The binder lies against a mixed surface of its target: edge strands with exposed polar and greasy side chains, a short stretch of helix beside them, and the loops that join these elements. The target is a VRR-NUC domain-containing protein from an uncultured Caudovirales phage, a domain family known from nucleases. The binder is an 81-residue minibinder. Which way each change shifts binding is a computed prediction that no measurement has confirmed, and the structures are computed models too.

Target sequence: MKELTASQITAQAIKILESRFCFVWRQNNLAVRGRTFTGLKGVPDIIGYQKHTGVSVYCEVKTKTDKVSQYQIDFMNKAKTSGCHCLIATDVDGEVTLKEWPNY
Starting binder sequence: MSEEERGEISEEEREEMKEALAWSFGKIGDQIASQLEFLLSVLESEESSEEEKEKAISDFQQFIRATTLNIERLLRVAKRL

In the starting model, helix 2 of the binder does much of the covering. Its W23 sits among the target's L17, R20, C22, Q50, H85 and L87, while E16, M17, E19 and A20 meet the target's F21, Q50 and H52. Further along, Q31, S34 and F38 reach the target's E100 and N103. Helix 3 of the binder lies over the target's loops, near T53, G54 and T81 to G83. Each mutant below is compared with the parent sequence, meaning the best design so far.

The first mutant is W23->F, at the centre of helix 2, where the tryptophan packs against the target's L17, R20, C22, Q50, H85 and L87. The modelled interaction gets weaker, and the parent sequence stays. F23 has no reliably modelled position. Phenylalanine is still aromatic but smaller, so it probably fills this broad site less well.

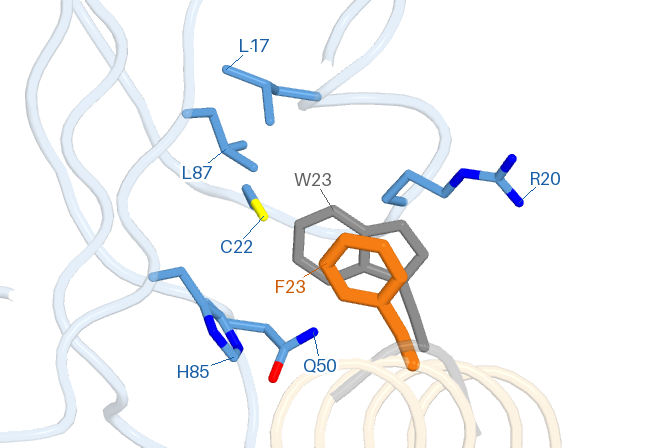
W23->F in close-up, old side chain gray and new one orange, with the target's L17, R20, C22, Q50, H85 and L87 in blue. Here and below, any dashes link polar atoms that lie close in one sampled model; the text follows the consensus of the predictions, so the two can differ.

The next mutant joins D59->E + R73->D, both on helix 3. D59 hardly meets the target's T81, whereas the side chain of R73 hydrogen-bonds to the backbone of the target's G54. The pair is predicted to be deleterious and is dropped. Neither new side chain is placed with confidence. R73->D replaces a long positive side chain with a short negative one, which plausibly costs the hydrogen bond, though the two changes are not separated.

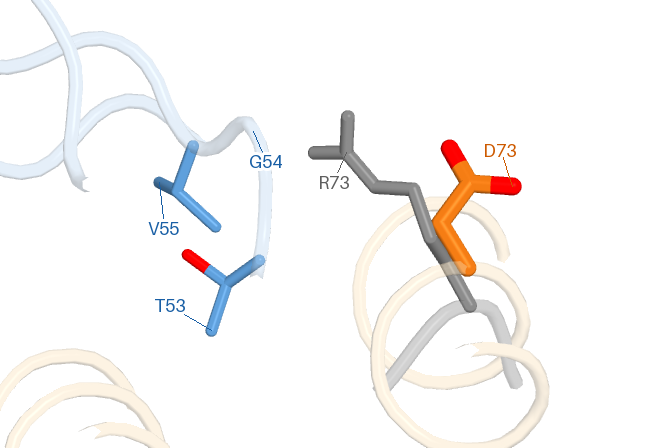
R73->D laid onto the earlier design's pose, with the target's T53, G54 and V55.

Now W23->D + I28->Q + Q62->N. W23 has the wide packing already described, I28 has no steady contact with the target, and Q62 packs on the target's T81. Again the modelled interaction weakens, and the parent sequence is kept. None of the three new residues has a dependable pose. A small charged group in place of a large aromatic one at 23 is a likely contributor, but the trio cannot be untangled.

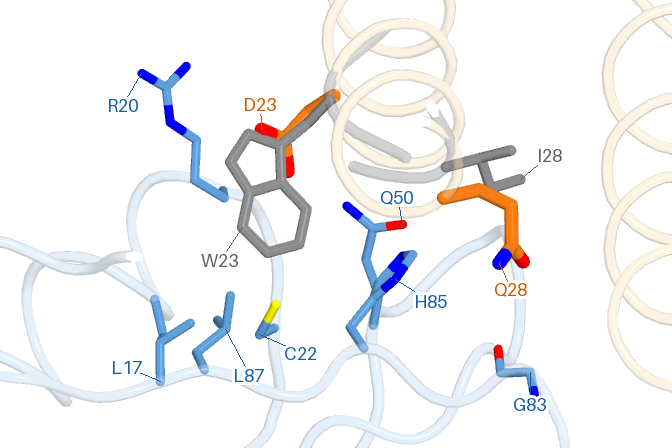
W23->D and I28->Q laid onto the earlier design's pose, with the target's L17, R20, C22, Q50, G83, H85 and L87.

M17->V + Q35->L + F38->L changes three positions along helix 2. M17 packs on the target's H52, Q35 only grazes K80 and N103 of the target, and F38 packs on the target's N103. The set is predicted to be neutral, so it is not carried forward. V17 still packs on H52 and L38 on N103, while L35 now packs on K80. All three new residues are apolar and keep or extend the local packing, which fits a result with little change.

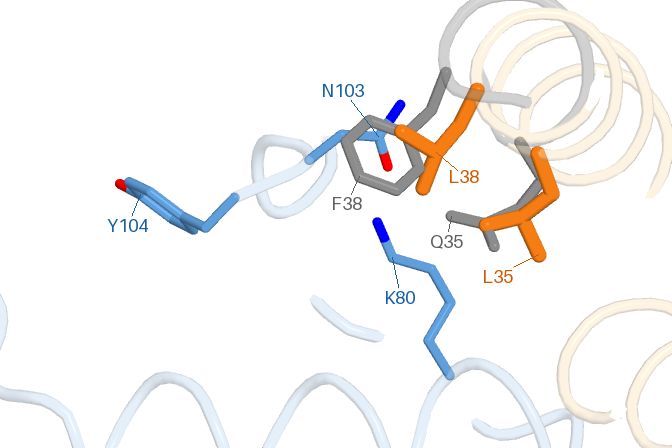
Q35->L and F38->L, with the target's K80, N103 and Y104.

S24->K + L74->F touches both helices. S24 hydrogen-bonds to the target's Q50 and H85, and L74 packs on the target's T53. This mutant is predicted to bind more weakly, and the parent sequence stands. Neither K24 nor F74 has a trustworthy pose. Lysine is far longer than serine and charged, so it may not fit where S24 sat, but the share due to each change is unknown.

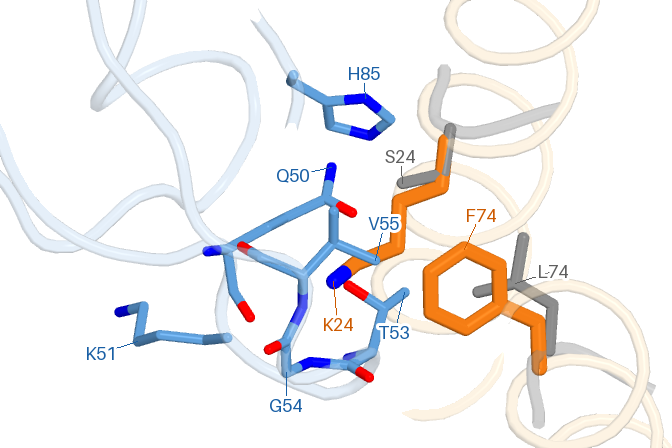
S24->K and L74->F laid onto the earlier design's pose, with the target's Q50, K51, T53, G54, V55 and H85.

Q31->T is a single change on helix 2. The glutamine side chain hydrogen-bonds to the backbone of the target's C84 and packs on the target's E100. Here the modelled interaction gets much stronger, and the mutant becomes the new parent sequence. T31 packs on the target's K80 and E100 and hydrogen-bonds to E100. Nearby, S34 gains a hydrogen bond to K80 and packing on E100, while Q62 lets go of T81. The shorter, still polar threonine probably suits this spot beside charged target residues.

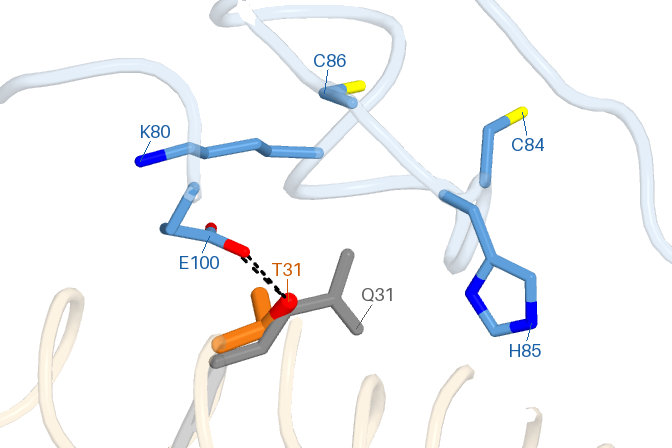
Q31->T, with the target's K80, C84, H85, C86 and E100.

F63->W lies on helix 3, where the phenylalanine packs on the target's T81. The change is predicted to be deleterious and is not kept. W63 still packs on T81 and adds a hydrogen bond to the backbone of the target's K80, yet S34 loses its contacts with the target's K80, E100 and N103. The larger ring may shift the helices enough to cost more than it brings.

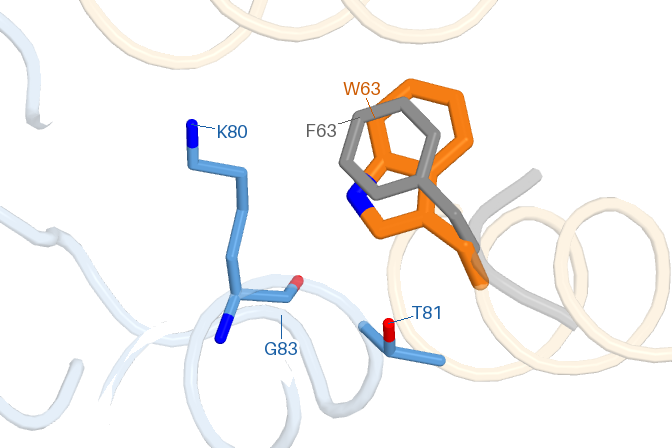
F63->W, with the target's K80, T81 and G83.

E19->I + W23->E returns to the first half of helix 2. E19 packs on the target's F21, and W23 holds its central place. The modelled interaction becomes much weaker, leaving the parent sequence as it was. Neither new side chain is confidently placed. Glutamate at 23 is smaller than tryptophan and charged, a probable handicap among the target's L17, C22 and L87, though E19->I may contribute.

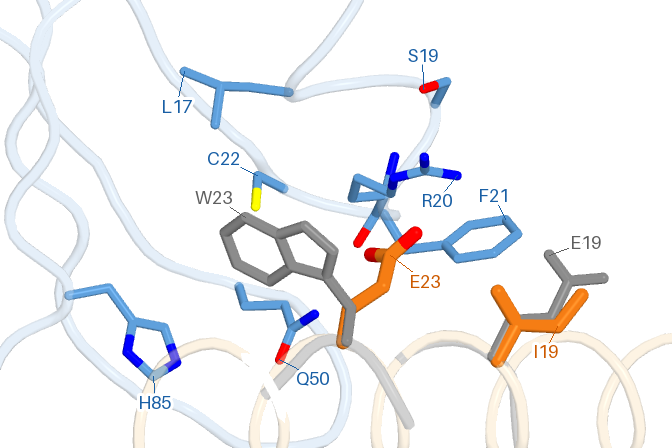
W23->E and E19->I laid onto the earlier design's pose, with the target's L17, S19, R20, F21, C22, Q50 and H85.

A20->L enlarges a small residue. A20 packs on the target's Q50 and H52, and its backbone hydrogen-bonds to Q50. The outcome is a strongly deleterious prediction, so the change is dropped. L20 packs on the target's F21, Q50 and H52, but the backbone hydrogen bond is gone and W23 loses packing on the target's L17, Q50 and H85. The likeliest reading is that leucine is too bulky here and disturbs its neighbour W23.

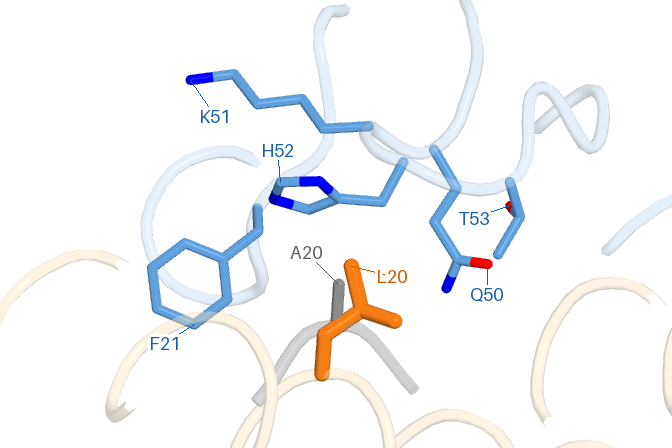
A20->L, with the target's F21, Q50, K51, H52 and T53.

S24->A + R73->K trims one polar group and swaps one positive residue for another. S24 hydrogen-bonds to the target's Q50 and H85; the side chain of R73 now hydrogen-bonds to the backbone of the target's T53. Prediction puts the pair far below the parent sequence, which is retained. A24 and K73 make only glancing contacts, and S34 loses its hold on the target's K80 and E100. Alanine cannot replace the serine side chain's hydrogen bonds, but the effect of R73->K is not isolated.

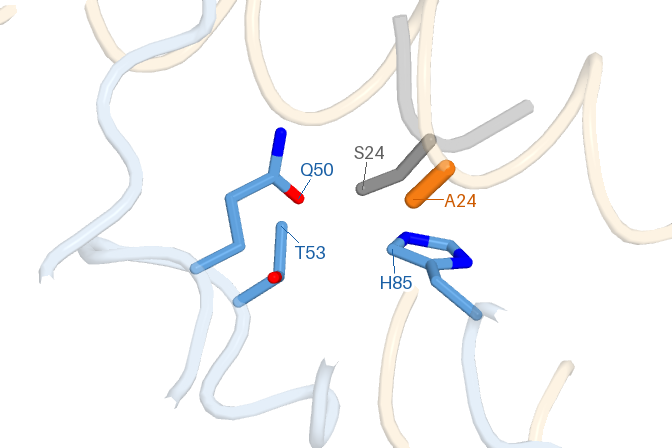
S24->A, with the target's Q50, T53 and H85.

T31->K revisits position 31, where threonine packs on the target's K80 and E100 and hydrogen-bonds to E100. The modelled interaction is much weaker, and T31 remains. K31 hydrogen-bonds to the backbone of the target's G83 and C84 and packs on E100, but K27 of the binder loses its salt bridge with E100. A second lysine close to K27 and the target's K80 probably crowds positive charge together.

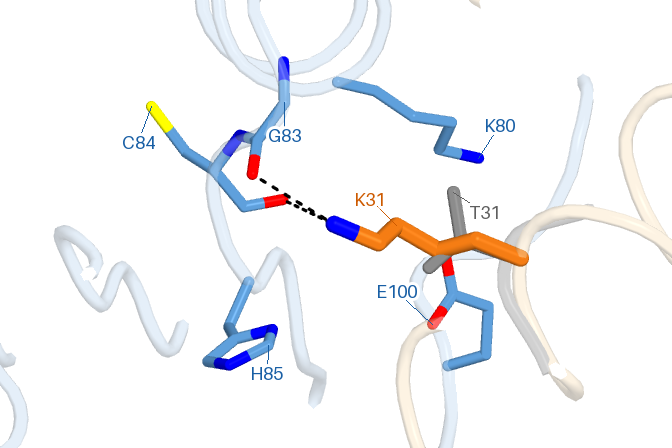
T31->K, with the target's K80, G83, C84, H85 and E100.

L74->Q puts a polar residue on helix 3 where leucine packs on the target's T53. This is predicted to be strongly deleterious and goes no further. Q74 keeps the packing and even hydrogen-bonds to the backbone of T53, while S24 loses its hydrogen bond to the target's Q50 and S34 its contacts with K80 and E100. The local contacts do not explain the drop; the losses elsewhere may.

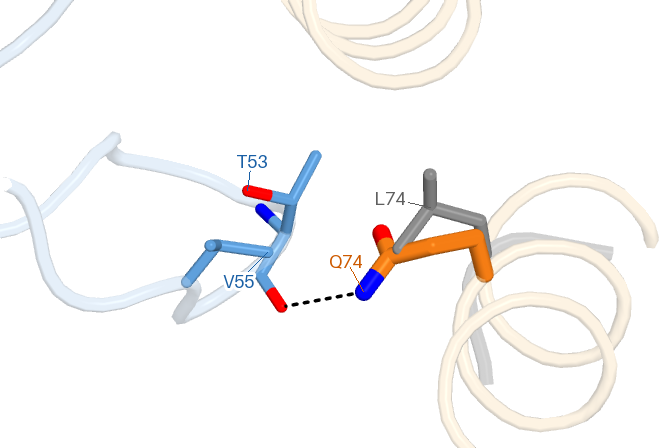
L74->Q, with the target's T53 and V55.

E19->Q + A20->V + Q35->M all fall on helix 2. E19 packs on the target's F21, A20 on Q50 and H52, and Q35 barely reaches K80, T81 and N103. The modelled interaction gets stronger, and this mutant becomes the parent sequence. Q19 still packs on F21, V20 adds F21 to its packing, and M35 packs on K80. E16 also forms a salt bridge with the target's K51, although W23 gives up L17 and Q50. Added apolar surface at 20 and 35 is a plausible source, with the credit shared.

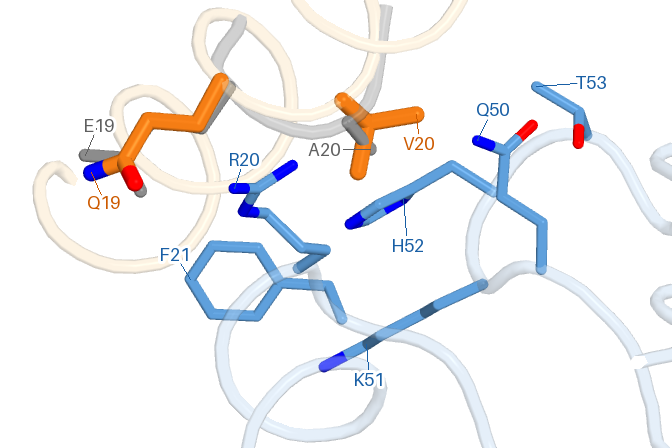
A20->V and E19->Q, with the target's R20, F21, Q50, K51, H52 and T53.

Q62->E + A66->G + N70->Q spans helix 3. Q62 packs on the target's T81, A66 on S82, and the N70 side chain hydrogen-bonds to the backbone of G83. Together they are predicted to be strongly deleterious, and none is adopted. E62 still packs on T81 and Q70 gains a hydrogen bond to the target's H85, but G66 scarcely touches the target and W23 no longer packs on H85. Glycine generally loosens helices, which may matter here, though the changes are not separated.

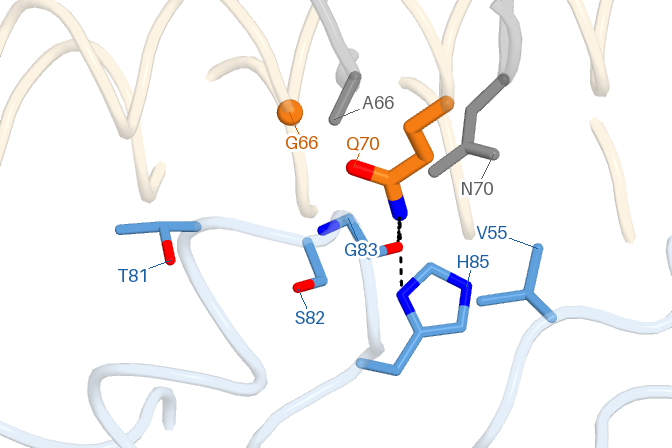
N70->Q and A66->G, with the target's V55, T81, S82, G83 and H85.

Q19->E + V20->T alters two neighbours. Q19 packs on the target's F21, and V20 on F21, Q50 and H52. The pair weakens the modelled interaction, so the parent sequence is unchanged. E19 keeps F21, but T20 retains only Q50 and H52. Threonine is about valine's size but more polar, so it is probably less at home against the aromatic F21.

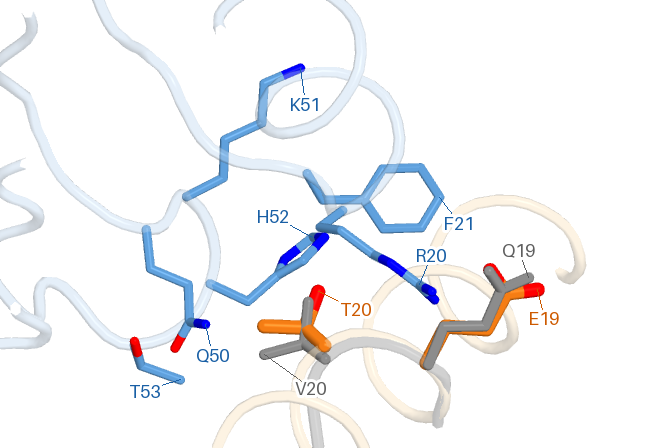
V20->T and Q19->E, with the target's R20, F21, Q50, K51, H52 and T53.

V42->A + L74->Y combines a residue without steady target contact, V42, with L74, which now only brushes the target's T53. The mutant is predicted to be beneficial and is carried forward as the parent sequence. A42 still makes no steady contact. Y74 packs on the target's T53 and V55, R73 also packs on V55, and W23 regains L87. Tyrosine's larger aromatic surface likely helps, though V42->A is not tested apart.

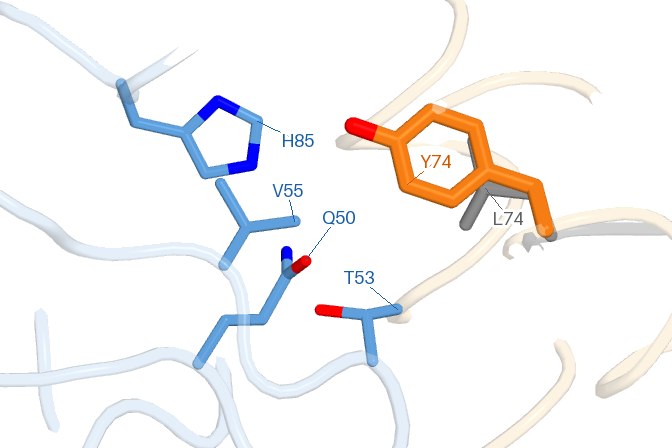
L74->Y, with the target's Q50, T53, V55 and H85.

Q19->E + K27->M pairs the F21 contact with a busy lysine. K27 packs on the target's H85 and L87, hydrogen-bonds through its side chain to the backbone of C86, and forms a salt bridge with E100. The prediction is deleterious, and the parent sequence holds. E19 stays on F21, while M27 keeps only the packing on H85. Uncharged methionine cannot form the salt bridge, a likely reason for the loss.

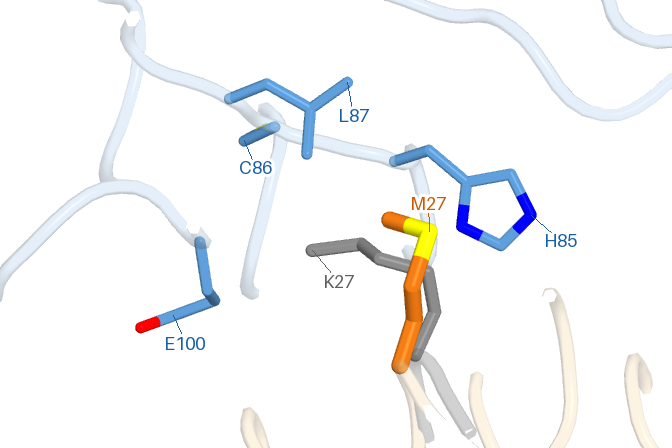
K27->M, with the target's H85, C86, L87 and E100.

Q19->E alone leaves 27 as lysine. Q19 packs on the target's F21. The change is predicted to be neutral and is not carried forward. E19 packs on F21 just as glutamine does, so charge appears to matter little here. This also points to K27->M as the main cause of the previous mutant's weakening.

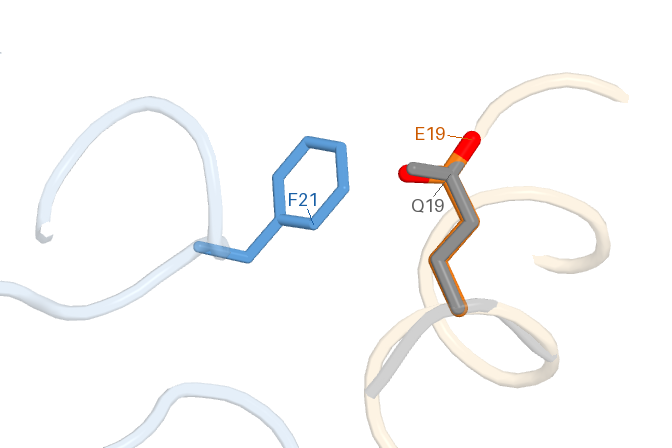
Q19->E, with the target's F21.

The overall best is therefore the parent sequence that contains L74->Y. Relative to the start it carries E19->Q + A20->V + Q31->T + Q35->M + V42->A + L74->Y, and it is predicted to bind far more strongly.

Final binder sequence: MSEEERGEISEEEREEMKQVLAWSFGKIGDTIASMLEFLLSALESEESSEEEKEKAISDFQQFIRATTLNIERYLRVAKRL

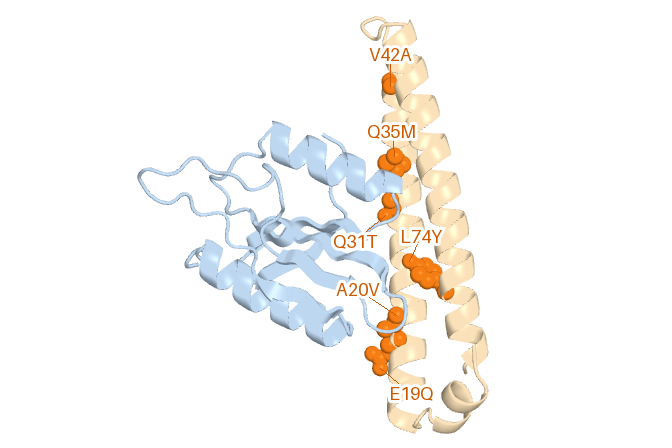
The whole final complex, target pale blue and binder pale orange, with side chains that differ from the start as orange spheres.

What the predictions favor for this target is a large aromatic residue at the centre and well-sized polar or charged partners around it. Position 23 wants tryptophan against the target's R20, C22, Q50, H85 and L87: phenylalanine alone is weaker, and both acidic replacements sit in weakened mutants. Position 20 favors a modest apolar side chain; leucine looks too large, and valine's benefit comes within a group. Position 31 favors threonine beside the target's K80 and E100 over glutamine or lysine, and position 27 wants a positive charge for E100. On helix 3, tyrosine at 74 appears to suit the target's T53 and V55, while glutamine there is unfavorable and phenylalanine was seen only alongside S24->K. Phenylalanine at 63 is preferred to tryptophan. Serine at 24 and arginine at 73 are best kept, though their replacements were tried only in combinations. Position 19 accepts glutamine or glutamate, and 35 seems to tolerate apolar residues near K80. Avoid, above all, shrinking or charging position 23, overfilling position 20, and adding positive charge at 31.